User: The target is a redoxin domain protein.

Target sequence: MKLKIFIFMLLATAGLAASAQTKPVKLLTIQQLEKRVAHPDTVYIVNFWATWCGPCVKELPNFDQLQKAYKNKPVKVLLVSMDFKSKLADVKAFTKTHKIVSEVFLADKTSDQEFIDGIDKNWSGALPGTLVVNAKKHIHQFYEREFTYAELNKLYQIHK

Starting minibinder sequence: EEYYDYEKNPKIFGPYYTGLGDKGFKEELLKKLKKKSKSPKISSKEFEEIFDEFLEEYRKRKEQ

Model: All structures and outcomes here are computed predictions, untested by experiment.

User: The first round pairs G21F with L55K. Binder Gly21, in a loop, grazes target Pro55, while Leu55 in helix 3 rests on target Trp52. How does the variant fare against the starting design?

Model: It is predicted to fare worse, so the start remains the working design. Phe21 finds no steady contact, Lys55 still meets Trp52, and binder Tyr4 gains contact with target Asp112. Losing glycine's flexibility or putting a charge beside tryptophan could each be responsible.

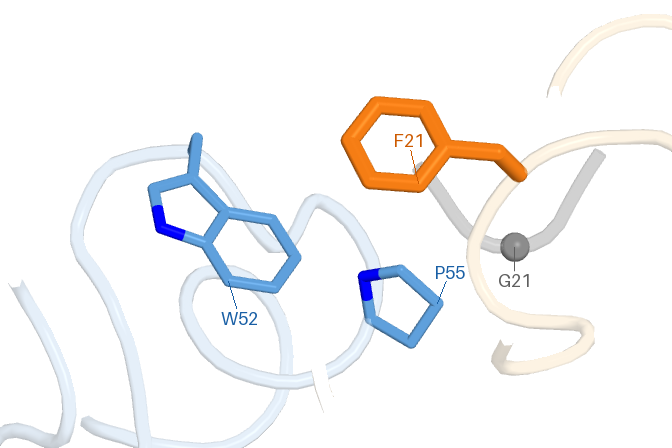
G21F is shown with target Trp52 and Pro55, with the old side chain gray, the new one orange and target residues blue. In every panel, a dashed line is a polar contact in that particular model; the text follows the consensus of the predictions, so the two can differ.

User: Binder loop residue Asn9 brushes target Gln113. Is N9D worth synthesizing for tighter binding?

Model: No, it is expected to bind worse. Asp9 has no stable partner, and binder Pro15 loses target Gly125. The added negative charge may be unwelcome near target Asp112 and Asp117.

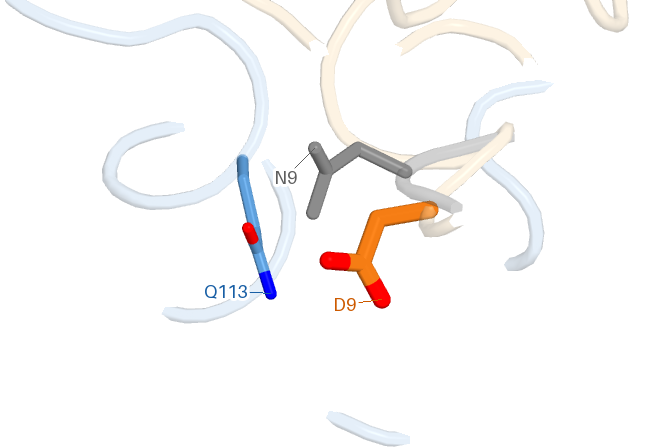
N9D is shown with target Gln113.

User: Lys11, in binder helix 1, lies against target Ile116, forms a salt bridge with Asp117 and hydrogen-bonds to the backbones of Lys121 and Trp123. Is K11E an improvement or a regression?

Model: A predicted regression. Glu11 touches only target Gln113. A carboxylate can neither pair with aspartate nor donate hydrogen bonds to backbone carbonyls, which likely explains the loss.

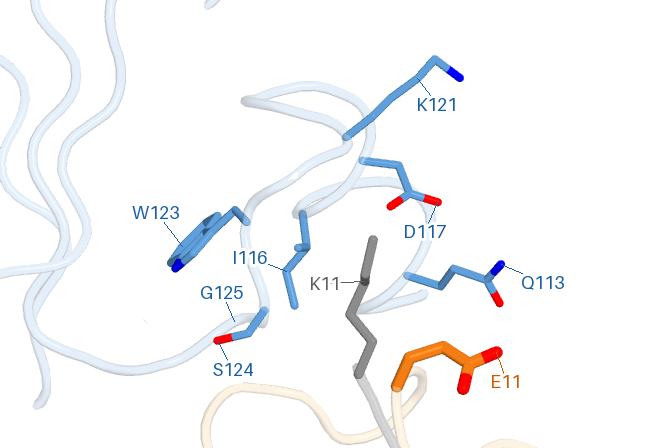
K11E is shown with target Gln113, Asp117, Lys121 and Trp123.

User: Arg59, in binder helix 3, skims target Thr51 and Trp52. Would R59K help or hurt?

Model: Neither, really, in the predictions, so Arg59 stays. Lys59 makes no lasting contact. Binder Glu2 and Tyr4 gain hydrogen bonds to target Asp112, though Glu2 also brings a like charge close. Position 59 seems peripheral.

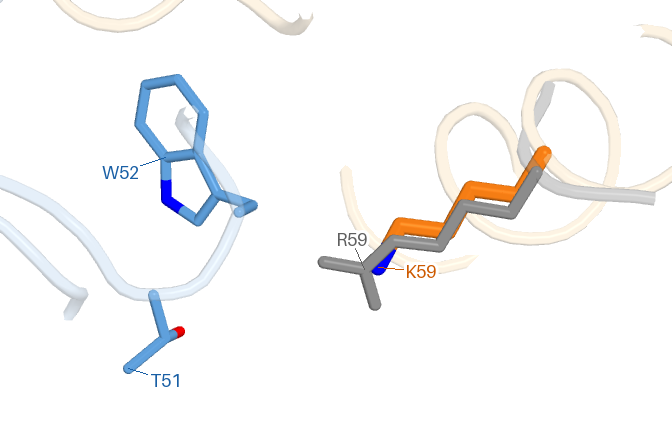
R59K is shown with target Thr51 and Trp52.

User: Binder Tyr4, in strand 1, has no steady contact, and Ile12 in helix 1 leans on target Asp112 and Gln113. Is binding better with Y4L and I12A?

Model: Yes, predicted binding is better, and this becomes the working design. Leu4 has no steady contact either, and Ala12 only grazes the same pair. Binder Lys11 and Gly14 gain backbone hydrogen bonds to target Gln113 and Asp112, respectively, while binder Pro15 trades target Ile116 and Gly125 for Trp52. A smaller residue 12 may let the helix settle against this polar patch, but neither substitution can be credited alone.

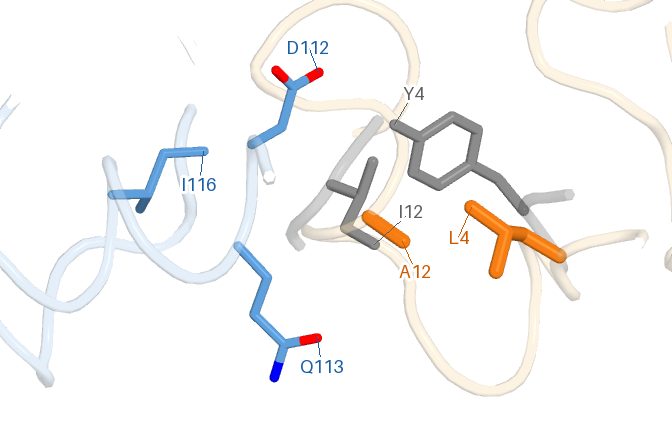
I12A and Y4L are shown with target Asp112, Gln113 and Ile116.

User: Binder Lys11 keeps its earlier partners and now also touches target Gln113 and Ser124. Hypothetically, would K11L make binding worse or better?

Model: Far worse, as modelled. Leu11 still fits against target Gln113, Ile116 and Ser124, but the salt bridge and hydrogen bonds vanish. Nonpolar contact apparently cannot replace lysine's charged tip.

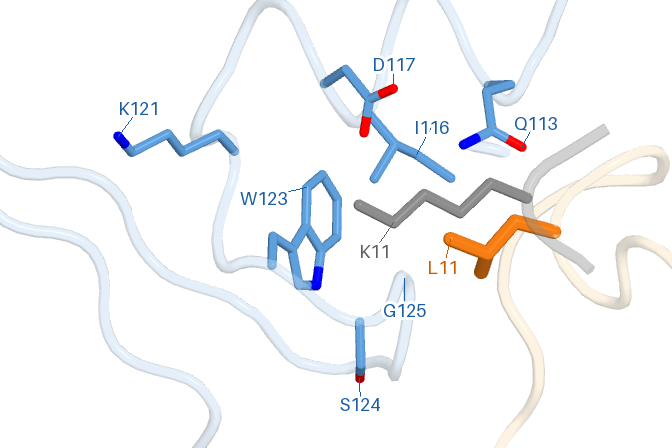
K11L is shown with target Gln113, Ile116, Asp117 and Ser124.

User: Binder Ala12 lightly touches target Asp112 and Gln113. How does A12G compare with the working design?

Model: It is predicted to fare far worse. Gly12 grazes the same residues, but binder Lys11 loses its backbone bond to Gln113, and binder Tyr16 loses target Met82 and Asp83. Glycine probably loosens the helix that positions both.

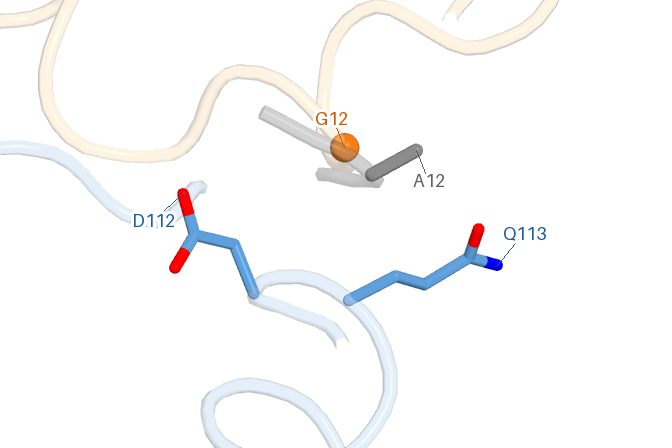
A12G is shown with target Asp112 and Gln113.

User: Phe47, in binder helix 3, sits against target Phe84. Is F47Y worth making for tighter binding?

Model: No, its computed binding is worse. Tyr47 keeps Phe84, but binder Tyr16 gives up contacts with target Trp52, Met82 and Asp83 and gains Gly125. The added hydroxyl may disturb the neighboring aromatic packing.

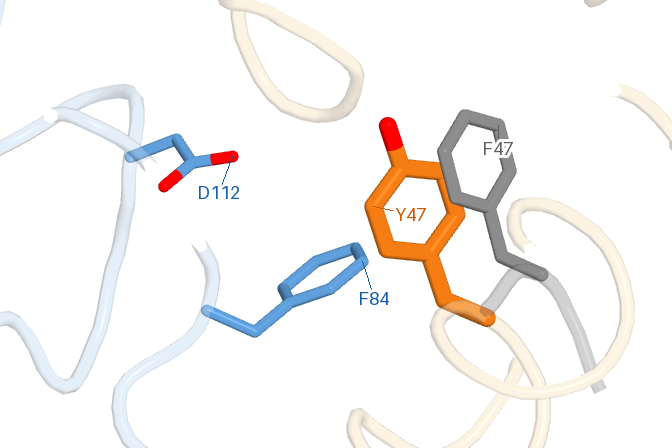
F47Y is shown with target Phe84 and Asp112.

User: Glu48, also in binder helix 3, touches target Phe84 and hydrogen-bonds to Ser86. Is E48W an improvement or a regression?

Model: A large predicted regression. The binder can no longer be placed reliably, so Trp48's contacts are unknown. A bulky ring may not fit where glutamate made a polar contact.

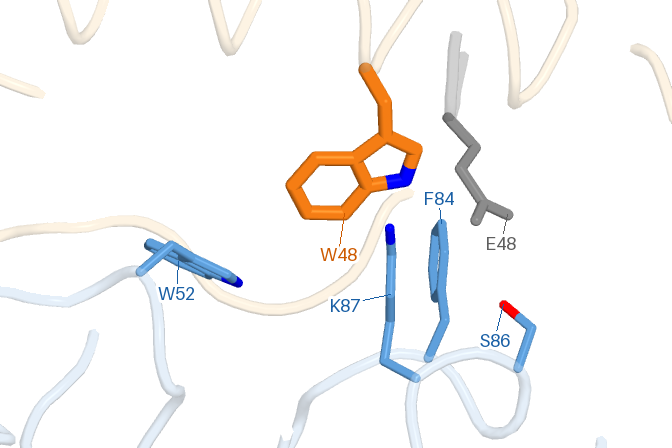
E48W is shown with target Trp52, Phe84, Ser86 and Lys87.

User: Back at binder Phe47, against target Phe84, would F47M help or hurt?

Model: It is expected to hurt. Met47 still touches Phe84, so the contacts alone don't explain it. Since tyrosine also falls short, the site may prefer a wholly nonpolar ring.

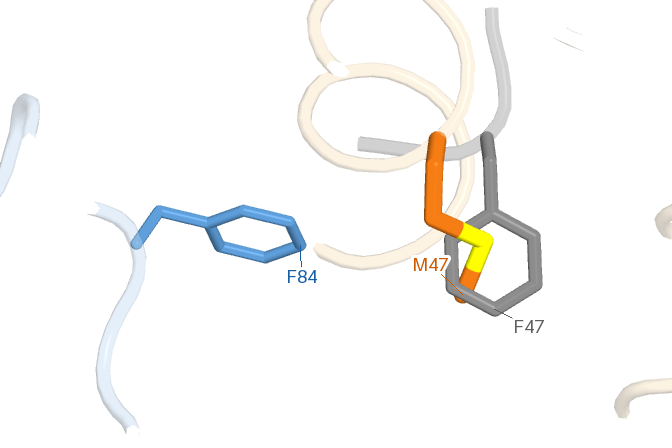
F47M is shown with target Phe84.

User: Binder Lys11 holds target Asp117 and the nearby backbone. Tyr16, in binder helix 1, contacts target Trp52, Asp83 and Phe84 and bonds to the backbones of Met82 and Phe84. Is binding better with K11H and Y16W?

Model: No, it is predicted to be far worse. His11 engages only target Ser124, and Trp16 scarcely reaches Trp52. Histidine is shorter than lysine and mostly neutral, and tryptophan lacks tyrosine's hydroxyl, so both substitutions may contribute.

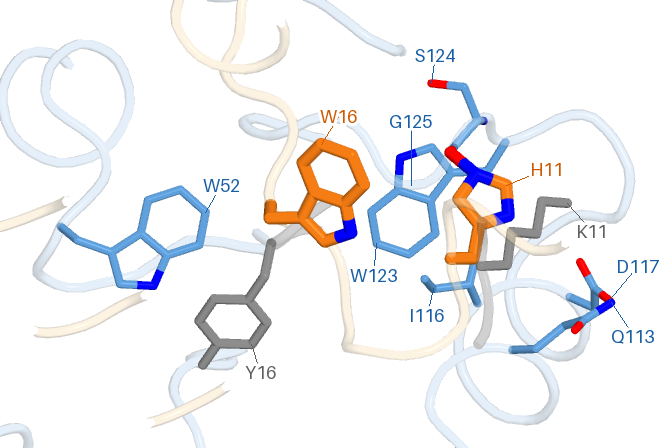
K11H and Y16W are shown with target Trp52, Asp117 and Ser124.

User: Gly19, in binder helix 1, shares a backbone hydrogen bond with target Leu127. Would G19K make binding worse or better?

Model: Worse, by prediction. Lys19 loses that bond and merely brushes target Ser124 and Glu144, while the backbone bonds from binder Lys11 to target Gln113 and binder Gly14 to target Asp112 disappear. A long side chain probably prevents close approach.

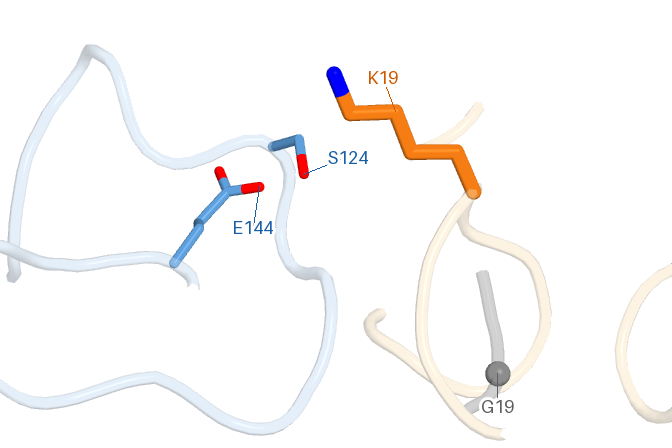
G19K is shown with target Ser124 and Glu144, with the old binder laid onto the new pose.

User: Phe51, in binder helix 3, spans target Trp52 and Phe84. How does F51M fare?

Model: Far worse in the predictions. Met51 retains only Phe84, and binder Tyr16 and Thr18 lose hydrogen bonds to the target's backbone. A broad ring seems necessary to reach both aromatics.

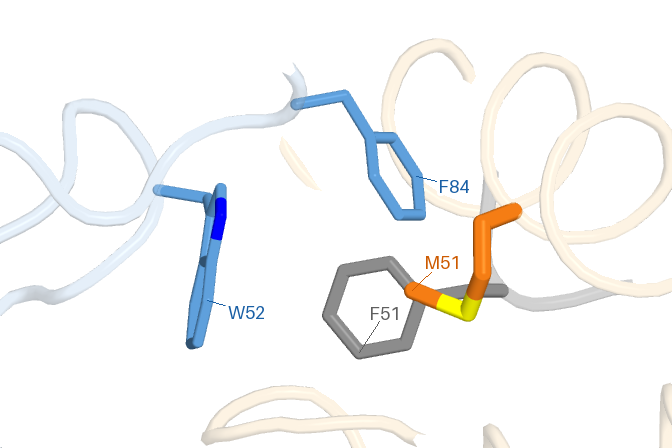
F51M is shown with target Trp52 and Phe84.

User: Binder loop residue Leu20 covers target Trp52, Cys53 and Pro55, and binder Phe51 bridges Trp52 and Phe84. Is L20I with F51I worth synthesizing?

Model: No, the pair is expected to bind worse. Ile20 keeps only Trp52, and Ile51 only Phe84. Isoleucine, branching near the backbone, may cover less surface at both sites, though the two effects cannot be separated.

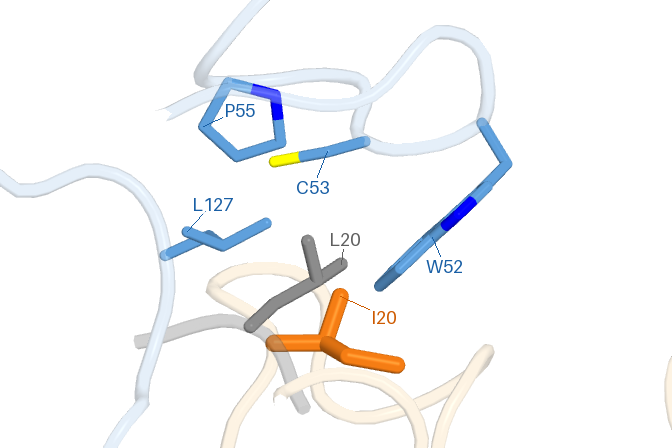
L20I is shown with target Trp52, Cys53, Pro55 and Leu127.

User: Gly14, in binder helix 1, makes a backbone hydrogen bond to target Asp112. Is G14M an improvement or a regression?

Model: A predicted improvement, and it joins the working design. Met14 lies against target Ser124 and Gly125 instead. Binder Pro15 moves from target Trp52 and Met82 back to Ile116 and Gly125, and binder Thr18 bonds to target Leu127's backbone, although Lys11 loses its backbone bond to Gln113. Methionine likely adds packing against this target loop and steadies the helix.

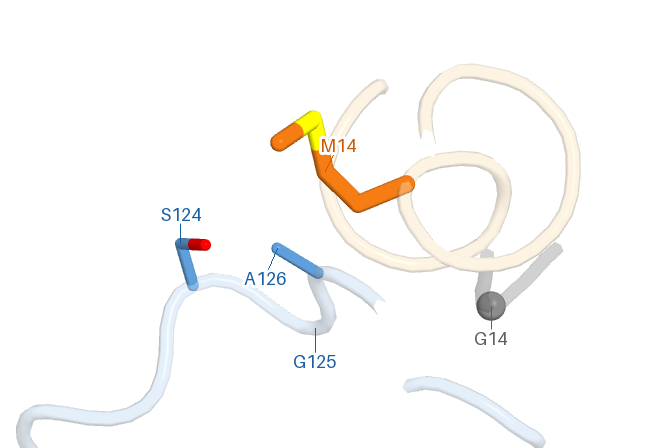
G14M is shown with target Ser124, Gly125 and Ala126, with the old binder laid onto the new pose.

User: Binder Leu55 rests on target Trp52. Would L55F help or hurt?

Model: Neither, as computed, so leucine stays. Phe55 also meets Trp52. Binder Met14 gains target Ala126, while binder Thr18 exchanges it for Cys53 and Pro55. Leucine apparently supplies enough nonpolar surface already.

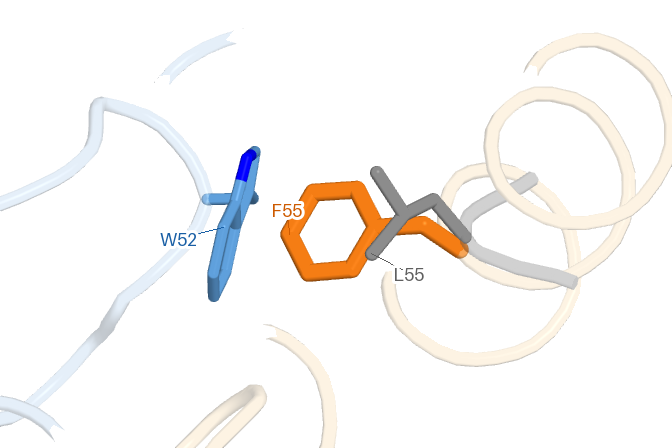
L55F is shown with target Trp52.

User: Pro15, in binder helix 1, nestles among target Ile116, Gly125 and Leu127. Does P15E bind better?

Model: No, predicted binding is far worse. The binder adopts a different pose, with Glu15 touching target Gln113 and sharing a backbone bond with it. The largely nonpolar site probably rejects a charge.

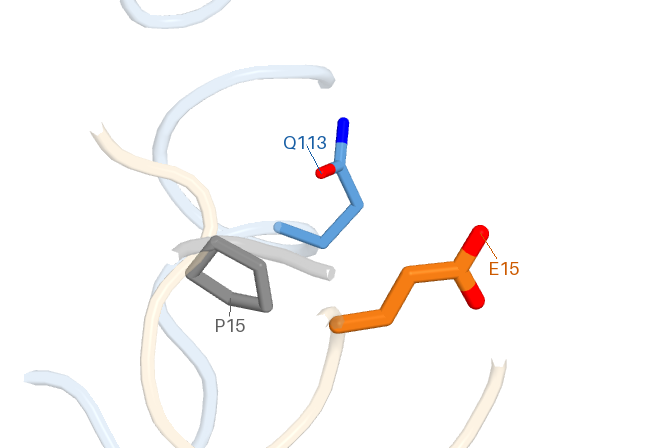
P15E is shown with target Gln113, with the old binder laid onto the new pose.

User: Binder loop residue Glu2 hydrogen-bonds to target Ser111, and binder Met14 lies on target Ser124 and Gly125. Would E2D with M14F make binding worse or better?

Model: Far worse, as modelled. Asp2 has no steady partner, Phe14 only skims the loop, and binder Pro15 and Thr18 lose contacts along it. Aspartate may be too short or phenylalanine too rigid, but this round cannot say which matters.

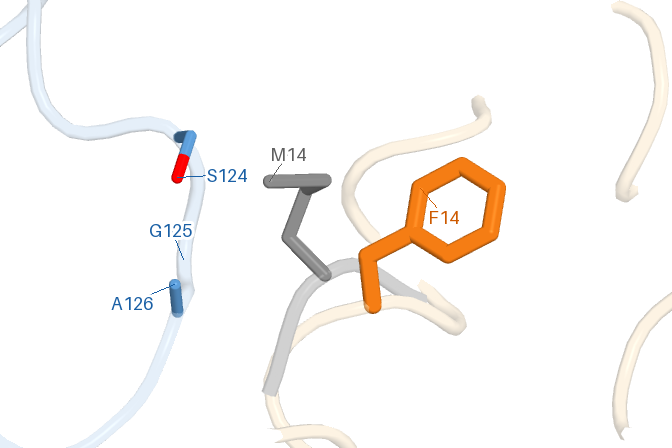
M14F is shown with target Ser124, Gly125 and Ala126.

User: Binder Lys11 now engages target Ile116, Asp117, Trp123 and Ser124, while binder Gly19 grazes target Trp52 through Pro55 and Leu127. How does K11R with G19S fare?

Model: It is predicted to fare worse. Arg11 keeps the salt bridge and bonds to the backbones of target Asp120, Lys121 and Trp123, but leaves Ile116. Ser19 brushes only Trp52. Lost packing at 11 or crowding at 19 could outweigh the extra bonds.

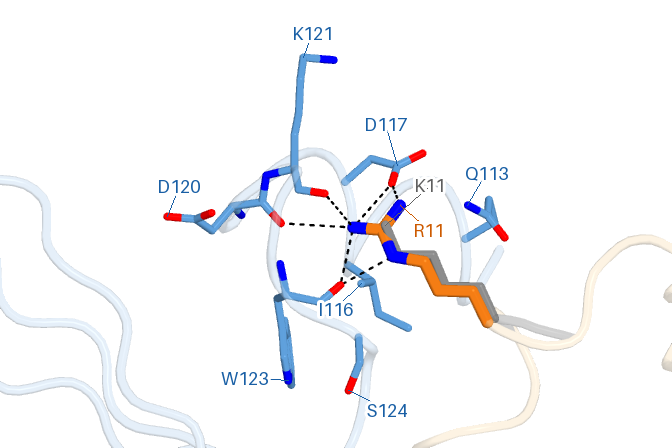
K11R is shown with target Ile116, Asp117, Asp120, Lys121 and Trp123.

User: Which design is best overall, and what does this target want?

Model: The design carrying Y4L, I12A and G14M, which has a confidently modelled interface and is predicted to bind far better than the start.

Final sequence: EEYLDYEKNPKAFMPYYTGLGDKGFKEELLKKLKKKSKSPKISSKEFEEIFDEFLEEYRKRKEQ

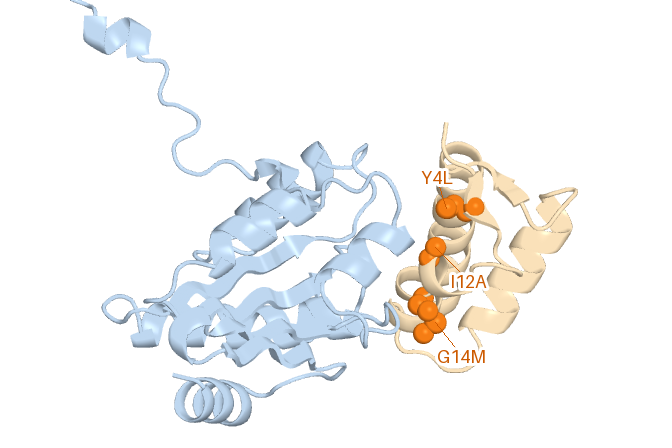
The final complex has the target in pale blue, the binder in pale orange and the side chains changed from the start as orange spheres.

The predictions favor a binder that grips two patches. Around target Trp52 and Phe84, they favor aromatic and nonpolar binder residues: Tyr16, Leu20, Phe47, Phe51, and leucine or phenylalanine at 55. At the edge, binder Glu48 and Asp52 pair with target Ser86 and Lys87.

Along the target stretch from Asp112 to Leu127, they favor binder Lys11 for its salt bridge and backbone bonding, a small helix-forming alanine at 12, flexible Met14, compact Pro15, hydrogen-bonding Thr18 and glycine at 19. They argue against removing or reversing the charge at binder position 11, acids at 9 or 15, glycine at 12, bulk at 19 or 48, and replacing either phenylalanine at 47 or 51.